# Designing a minibinder against adenylate cyclase 1

The target is adenylate cyclase 1 from Candidatus Venteria ishoeyi, possibly a single domain of it.

Target sequence: MALFPGKHPYTTDNAVVAAIGMIQSLQLLNQYRKTHEQFPIYIGIGIHTGPLTLGTIGFEERIESTVIGDTVNVASRVESLTKQYAINIGITESTYQCLNNPDDYLIREIDTVQVKGKAQSLTIYSILDAEPEARKVQFRATLDDYHQALSLYKQRQWQEAVDIFNHIDTLLPGDRMIEIYQERCHSLLEKPPLEGTWTGVTRLTKK

Starting binder: DEYIFVSISFEDDEDGEEILRDLMRRTPDPELKKAAEHALIEMSNEPSDDTKKTTIQLFMEADDDRERR

This is the structural model for those sequences.
Amino acid sequence: MALFPGKHPYTTDNAVVAAIGMIQSLQLLNQYRKTHEQFPIYIGIGIHTGPLTLGTIGFEERIESTVIGDTVNVASRVESLTKQYAINIGITESTYQCLNNPDDYLIREIDTVQVKGKAQSLTIYSILDAEPEARKVQFRATLDDYHQALSLYKQRQWQEAVDIFNHIDTLLPGDRMIEIYQERCHSLLEKPPLEGTWTGVTRLTKK
Amino acid sequence: DEYIFVSISFEDDEDGEEILRDLMRRTPDPELKKAAEHALIEMSNEPSDDTKKTTIQLFMEADDDRERR
């Protein structure tokens, strides 16, 4: 694994627009591959904005992953989760906060995760602008209910949350995030954690 | 200053080289094109590994209004 530094300053909007364009191009390629009986290609993209670790100074053209450390690997962690969430583009909250106008994009909160052995949590959002138009209509129609359900989930109101997720499922069938949150709500209702020991953070089992 | 970090992975049974070349042709972003070109050079110089996943990581200085006044 190697890092490639860019030569010029770049905006978070530029990075997100580029990612959208890449996924749109992939969809065209996958249509061609389908008509030629080839398997579709999956691409996952993770985007993070933050400080550069001091250990990377002096390796501008090529940076070894062992020098960079965990802080600069946050984008890689987001990218590695994209398949599990069935999304193509994941961004961190820091990247979300740097967007000029987040309302220019179709954005859905995905998860707040914590790597085992790490104190910091990471909130991940998905950029859905590259999805097919019919699917985007479904996302837009359910977005407010989805975020309401997520808020209830974080407040330990899992029955109310799952009731909303069940409703969204009728309008947005086959969405992996709805499936995940339905499963999580059911598990938490069956075995509730002690009060004050759970805040809606998903603990990852791998380092 | 802040930086933008981008990680891109390709999970495919076929050579990631074909994927990168097609994306270079189709994407309008010149920085992403350069990164994909560097990744192609890197892949051609390294032995084939035992995974189907190719990962490209980029970082760029964030343009957060560098003219502080």

Every structure and binding outcome here is a prediction from a modeled interface, not a measurement.

## Variant 1: D1S/R26E/Q57T

Binder Asp1 grazes target Pro51, and binder Arg26 rests on target Ser25. Binder Gln57 contacts target Met1 and Leu3 and pairs backbones with target Phe4. Is this variant predicted to bind more strongly than the starting design?

Result: No, it appears to bind more weakly. The model cannot place it reliably, so contacts offer no explanation. The starting design remains the incumbent, the best so far.

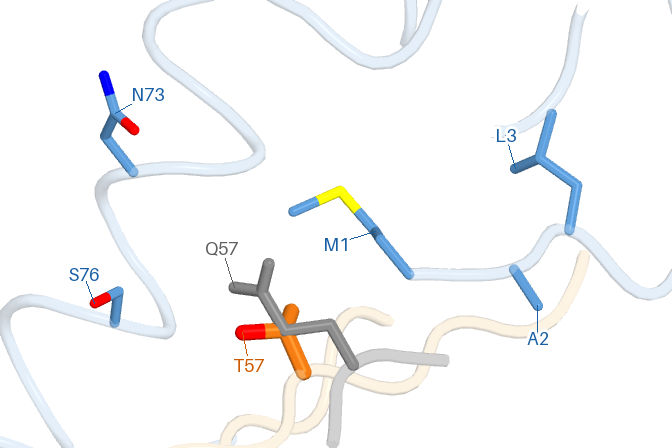
Q57T near target Met1, Leu3 and Asn73, with the old side chain gray, the new one orange and target residues blue. In every panel, a dashed line is a polar contact in that particular model; the text goes by what most predictions agree on, which may be fewer bonds.

## Variant 2: F10E/L23Q/H38P

The binder's Phe10 and Leu23 touch target Met22, with Phe10 also reaching target Ile43. Binder His38 meets target Phe4. How do these mutations look for binding?

Result: Poor; predicted binding deteriorates sharply, and the incumbent stays. No dependable pose emerges. Polar groups may suit this greasy patch badly, and proline may disrupt the binder's second helix.

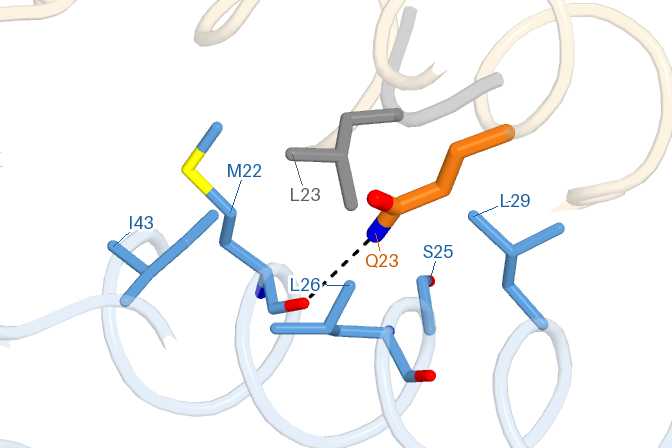
L23Q near target Met22, Ser25 and Leu26.

## Variant 3: I8G/D22L/Q57R

Binder Ile8 lies against target Met22 and Ile45, binder Asp22 brushes target Leu29, and binder Gln57 holds the target's N-terminal segment. Do these mutations weaken or strengthen the predicted grip?

Result: They weaken it greatly, so none is kept. The pose is uncertain, but glycine plausibly removes hydrophobic contact and loosens the binder's first strand.

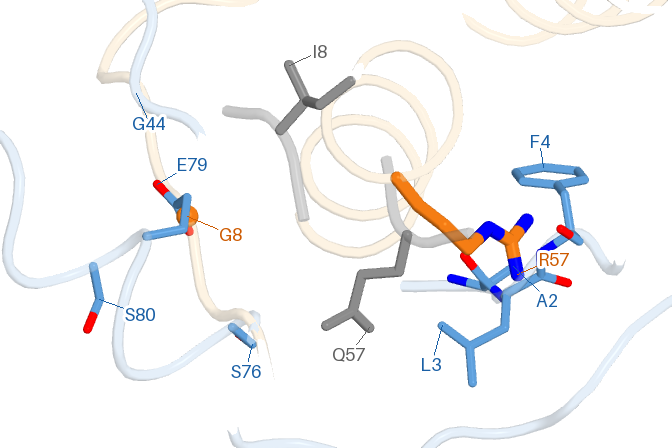
Q57R and I8G, overlaid on the earlier design's pose, near target Phe4, Gly44 and Glu79.

## Variant 4: D1S/E14D

Binder Asp1 only skims target Pro51, and binder Glu14 has no lasting target contact. Is this variant worth pursuing?

Result: Yes, it is predicted to bind better and becomes the incumbent. Both positions stay peripheral, while binder Ala39 gains contact with target Phe4. The contacts do not clearly explain the improvement.

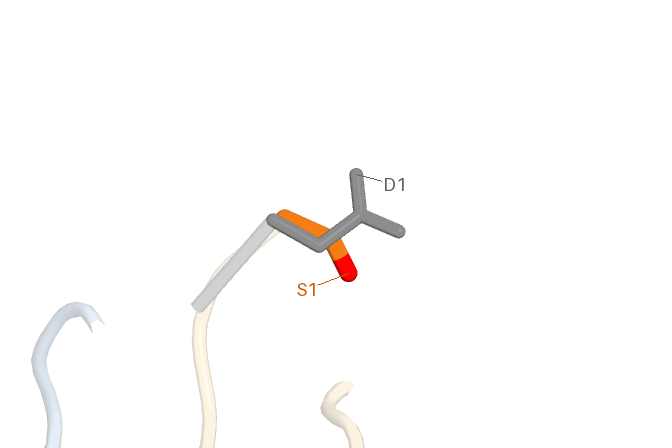
D1S, with no target residue close enough to draw.

## Variant 5: Y3H/F5V/V6I

In the binder's first strand, Tyr3 and Phe5 pair backbones with target Gly50 and His48, respectively, and both touch target Leu52. Binder Val6 meets target Ile47. What do these mutations do to predicted affinity?

Result: They raise it, giving a new incumbent. The pose shifts but keeps both pairings. Binder Val5 now meets target Val72 and Ala75, binder Ile6 adds target Ala15, and binder Ser1 pairs with target Leu52. The strand may seat better, though no single mutation can take the credit.

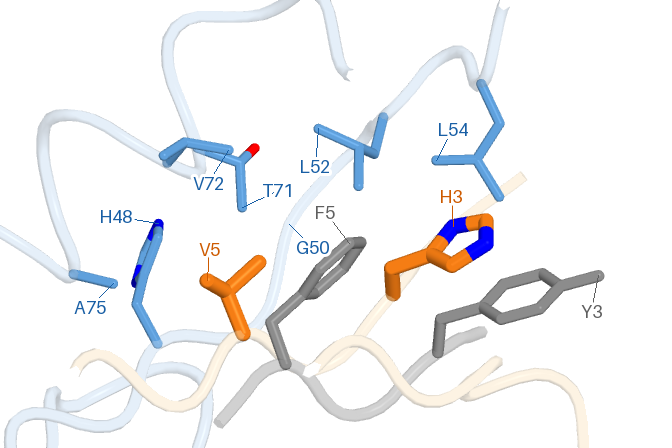
F5V and Y3H near target His48, Gly50, Leu52 and Val72.

## Variant 6: S7K/R26E/D29S

Binder Ser7 pairs with target Gly46, beside target Ala75 and Glu79. Binder Arg26 touches target Phe4 and hydrogen-bonds to target Ser25, while binder Asp29 grazes target Lys7 and Asn14. Is the predicted effect beneficial, detrimental or neutral?

Result: Strongly detrimental; the incumbent stands. Binder Lys7 gains a hydrogen bond to target Ser76, but the pose shifts and Glu26 loses arginine's hold. Crowding at position 7 and lost contact at 26 could both contribute.

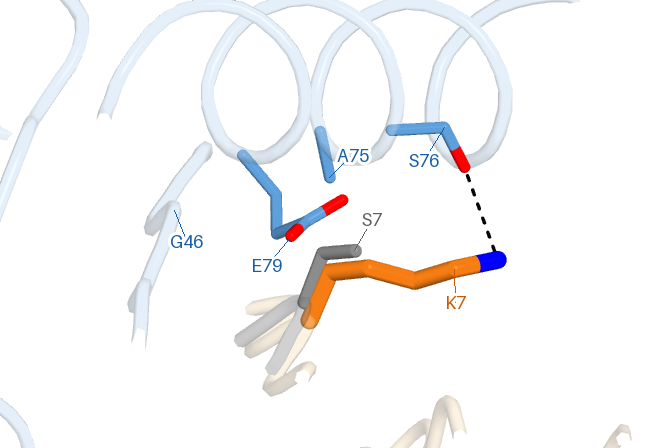
S7K near target Gly46, Ala75, Ser76 and Glu79.

## Variant 7: R66F/E67V

In the binder's tail, Arg66 brushes target Tyr10 and Glu67 has no stable partner. Is this variant predicted to bind more strongly?

Result: No, it appears to bind far more weakly and is dropped. Binder Phe66 finds target Pro9, Val67 finds nothing, and binder Ile19 leaves target Ser25. These modest changes do not account for so large a decline.

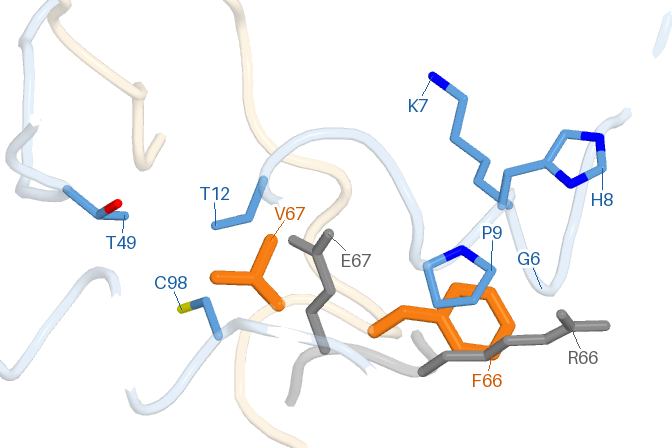
R66F and E67V near target Lys7, His8 and Pro9.

## Variant 8: D15E/R26N/P28L

Binder Asp15 touches target Leu29 and Ile41 and forms a salt bridge with target Arg33. Binder Arg26 holds target Phe4 and Ser25, and binder Pro28 rests on target Gly6 and Lys7. How does this set look for binding?

Result: Poor; predicted binding falls, and the incumbent stays. Binder Glu15 keeps only the salt bridge, while Asn26 and Leu28 disengage. The binder's first helix and following loop probably lose support.

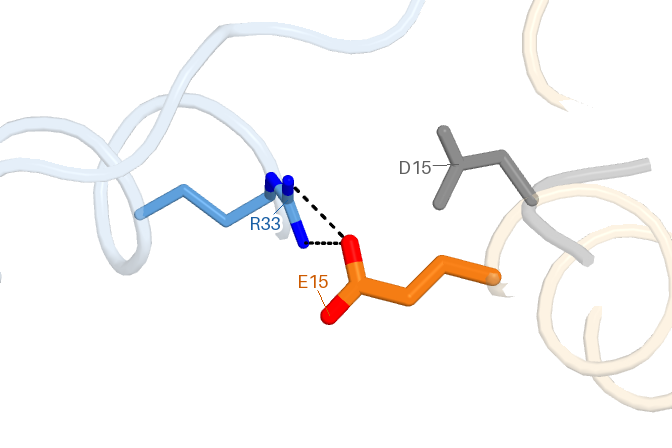
D15E near target Arg33, with the old binder overlaid on the new pose.

## Variant 9: E11F/I19Y/L23M

Binder Glu11 forms a salt bridge with target Lys83. Binder Ile19 contacts target Met22, Ser25, Leu26 and Ile43, and binder Leu23 contacts target Phe4, Ala18 and Met22. Do these mutations weaken or strengthen the predicted grip?

Result: Neither; it is essentially unchanged, and the incumbent remains. In a shifted pose, binder Tyr19 hydrogen-bonds to the backbone of target Met22 and reaches target Leu29, while Phe11 and Met23 make only glancing contact. Gains and losses may cancel.

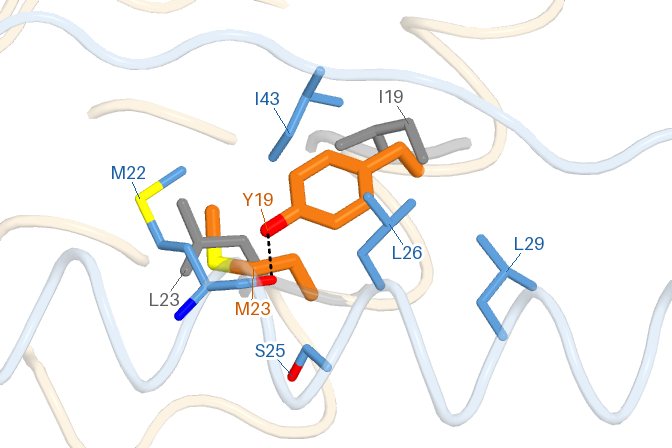
I19Y and L23M near target Met22, Leu26 and Leu29, with the old binder overlaid on the new pose.

## Variant 10: S7V

Binder Ser7 pairs with target Gly46 and sits against target Ala75 and Glu79. Is valine worth pursuing here?

Result: No, it is predicted to bind worse, so serine stays. Valine keeps those contacts and adds target Ser76, but binder Leu32 and Gln57 lose target Ala18 and Val72, respectively. As with lysine, extra bulk may disturb the fit.

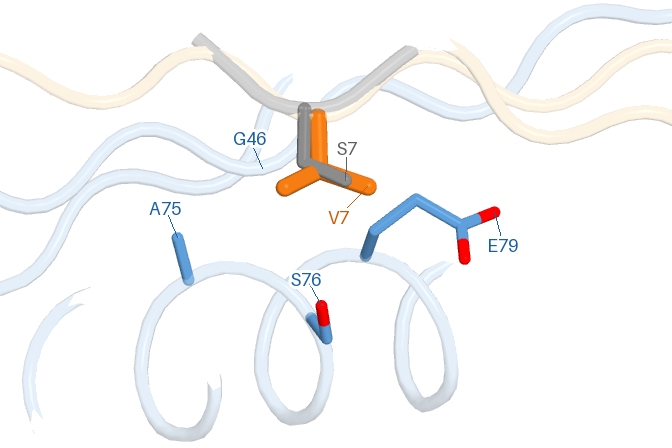
S7V near target Gly46, Ala75, Ser76 and Glu79.

## Variant 11: E2N/V5I/I6F

Binder Glu2 touches target Gly50, binder Val5 touches target Val72 and Ala75, and binder Ile6 touches target Ala15 and Ile47. What do these mutations do to predicted affinity?

Result: They lower it and are discarded. Binder Ile5 adds target Thr71, and binder Phe6 adds target Ala19 and Ile45. However, the pose shifts and the binder's first helix loses contacts with target Met22 and Ser25. A bulkier strand may push that helix away.

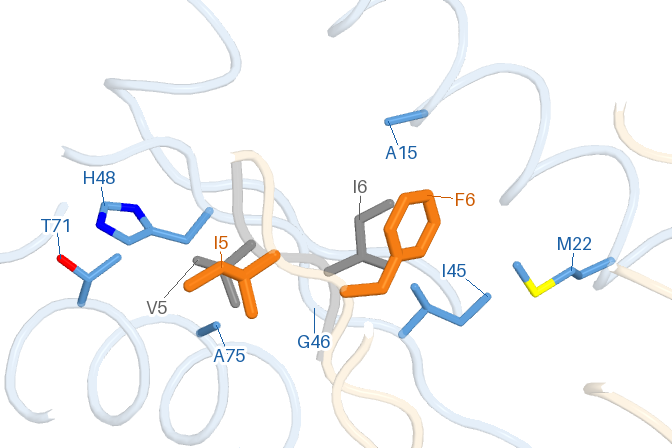
V5I and I6F near target Ala15, Ile45, Thr71 and Ala75.

## Variant 12: S1T/E2Y/R26K

Binder Ser1 pairs with target Leu52, binder Glu2 touches target Gly50, and binder Arg26 engages target Phe4 and Ser25. Is the predicted effect beneficial, detrimental or neutral?

Result: Neutral, so the incumbent holds. Binder Thr1 keeps the pairing, binder Tyr2 adds target Pro51, and binder Lys26 merely grazes target Ser25. These positions may be tolerant, or the effects may offset one another.

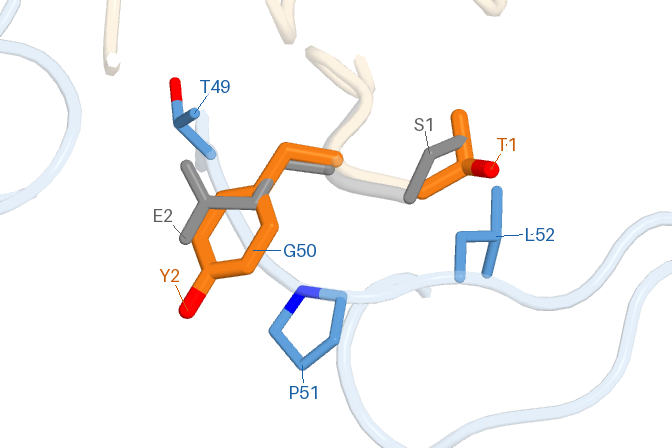
S1T and E2Y near target Gly50, Pro51 and Leu52.

## Variant 13: I4A/I8Y/D15E

Binder Ile4 contacts target Thr11 and Thr12, and binder Ile8 contacts target Met22 and Ile45. Binder Asp15 meets target Leu29, Arg33 and Ile41. Is this variant predicted to bind more strongly?

Result: No, it appears far weaker and is set aside. Binder Ala4 loses target Thr11, binder Tyr8 adds target Ile43, and Glu15 keeps aspartate's partners. Alanine may underfill its site while tyrosine crowds a hydrophobic one.

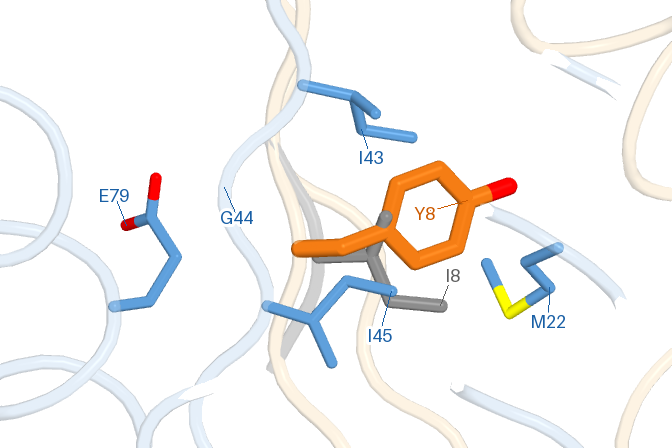
I8Y near target Met22, Ile43 and Ile45.

## Variant 14: I4V

Binder Ile4 lies against target Thr11 and Thr12. How does a side chain one carbon smaller look for binding?

Result: Poor; predicted binding deteriorates, and isoleucine stays. Valine retains both partners and even adds target Thr49, so no lost contact explains the drop. It may fill the space less snugly, as alanine probably does.

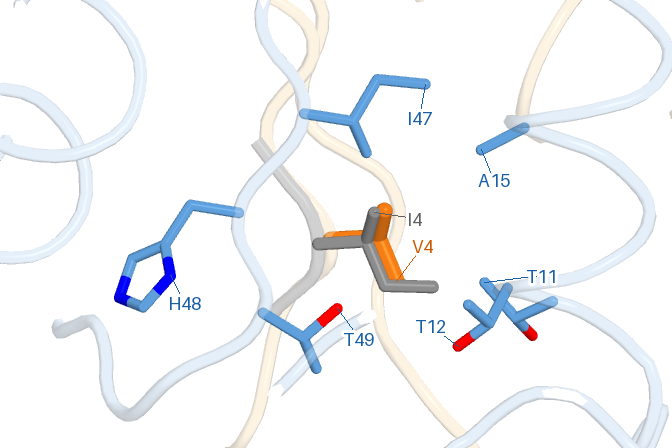
I4V near target Thr11, Thr12 and Thr49.

## Variant 15: D15A

Binder Asp15 forms a salt bridge with target Arg33 beside target Leu29 and Ile41. Does alanine weaken or strengthen the predicted grip?

Result: It strengthens it, making this the incumbent. Binder Ala15 keeps only target Ile41, which binder Asp12 now also touches. Holding a charge beside hydrophobic residues may cost more than the salt bridge repays. Both glutamate variants are consistent with this, though they carry other mutations.

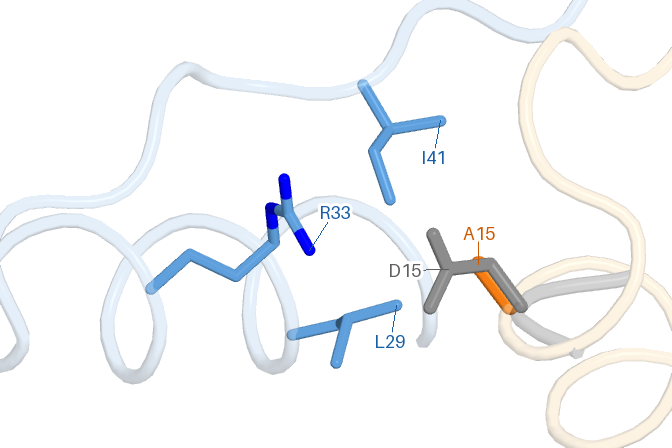
D15A near target Leu29, Arg33 and Ile41.

## Variant 16: S9Y/D29S/M60L

Binder Ser9 pairs with target Gly44 and hydrogen-bonds to target Glu79. Binder Asp29 touches target Lys7 and Asn14, and binder Met60 touches target Thr11 and Ala15. Is this variant worth pursuing?

Result: Yes, it is predicted to bind better and becomes the incumbent. Binder Tyr9 keeps the pairing and trades the side-chain hydrogen bond for packing against target Tyr42 and Glu79. Binder Glu11 regains a backbone bond with target Tyr42, Leu60 keeps methionine's partners, and Ser29 recedes. Aromatic packing may help, but its effect is not isolated.

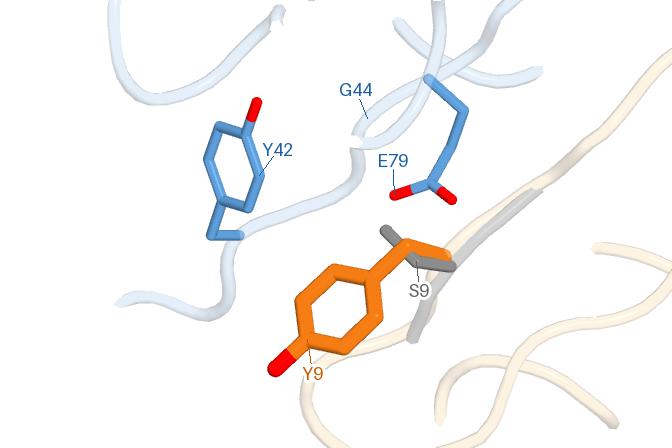
S9Y near target Tyr42, Gly44 and Glu79.

## Variant 17: V5A

Binder Val5 pairs with target His48 and nestles against target Val72 and Ala75. What does alanine do to predicted affinity?

Result: It lowers it, so valine stays. Alanine keeps the pairing but exchanges both packing partners for target Thr71, and binder Ser1 loses its bond to target Leu52. Alanine is probably too small to steady the strand.

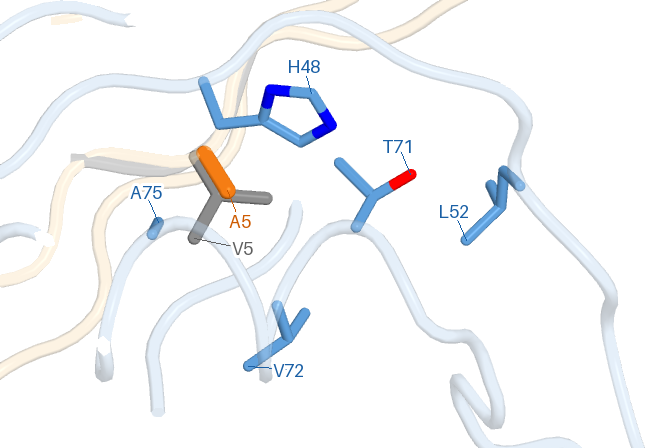
V5A near target His48, Thr71, Val72 and Ala75.

## The final design

Variant 16 is the best overall, carrying D1S/Y3H/F5V/V6I/S9Y/E14D/D15A/D29S/M60L. It is predicted to bind far better than the start, with a confidently modeled interface.

Final binder: SEHIVISIYFEDDDAGEEILRDLMRRTPSPELKKAAEHALIEMSNEPSDDTKKTTIQLFLEADDDRERR

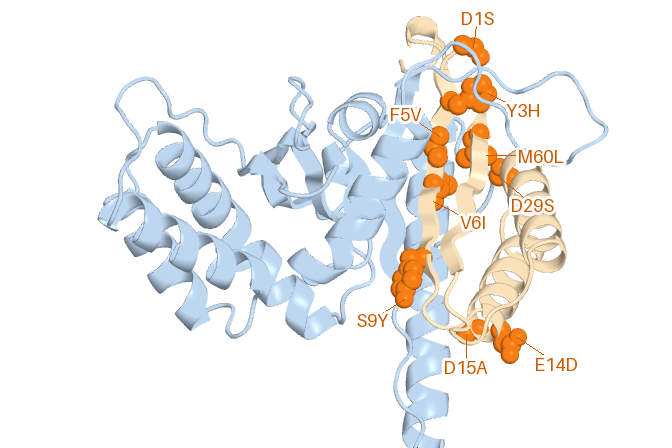
The final complex, with the target pale blue, the binder pale orange and side chains that differ from the start as orange spheres.

## What this target wants

The predictions favor a binder strand paired along the target's Tyr42 to Leu52 stretch, with closely sized side chains. Single mutations support isoleucine over valine at binder position 4, valine over alanine at 5, serine over valine at 7, and alanine over aspartate at 15.

Grouped mutations give less certain support to Ile6, Ile8 and Phe10 facing the target's hydrophobic residues, and to an aromatic at 9 beside target Tyr42. In the final model, binder Ile19 and Leu23 cover target Met22, and binder Arg26 links target Phe4 and Ser25. Binder Phe59 and Leu60 add hydrophobic packing, while the polar tail hydrogen-bonds around target Tyr10 and Thr11.

The predictions argue against shrinking binder positions 4 and 5 or enlarging 7. More tentatively, they disfavor phenylalanine at 6, glycine or tyrosine at 8, polar residues at 10 and 23, and hydrophobic replacements at 66 and 67. An added contact or salt bridge is no guarantee of better predicted binding.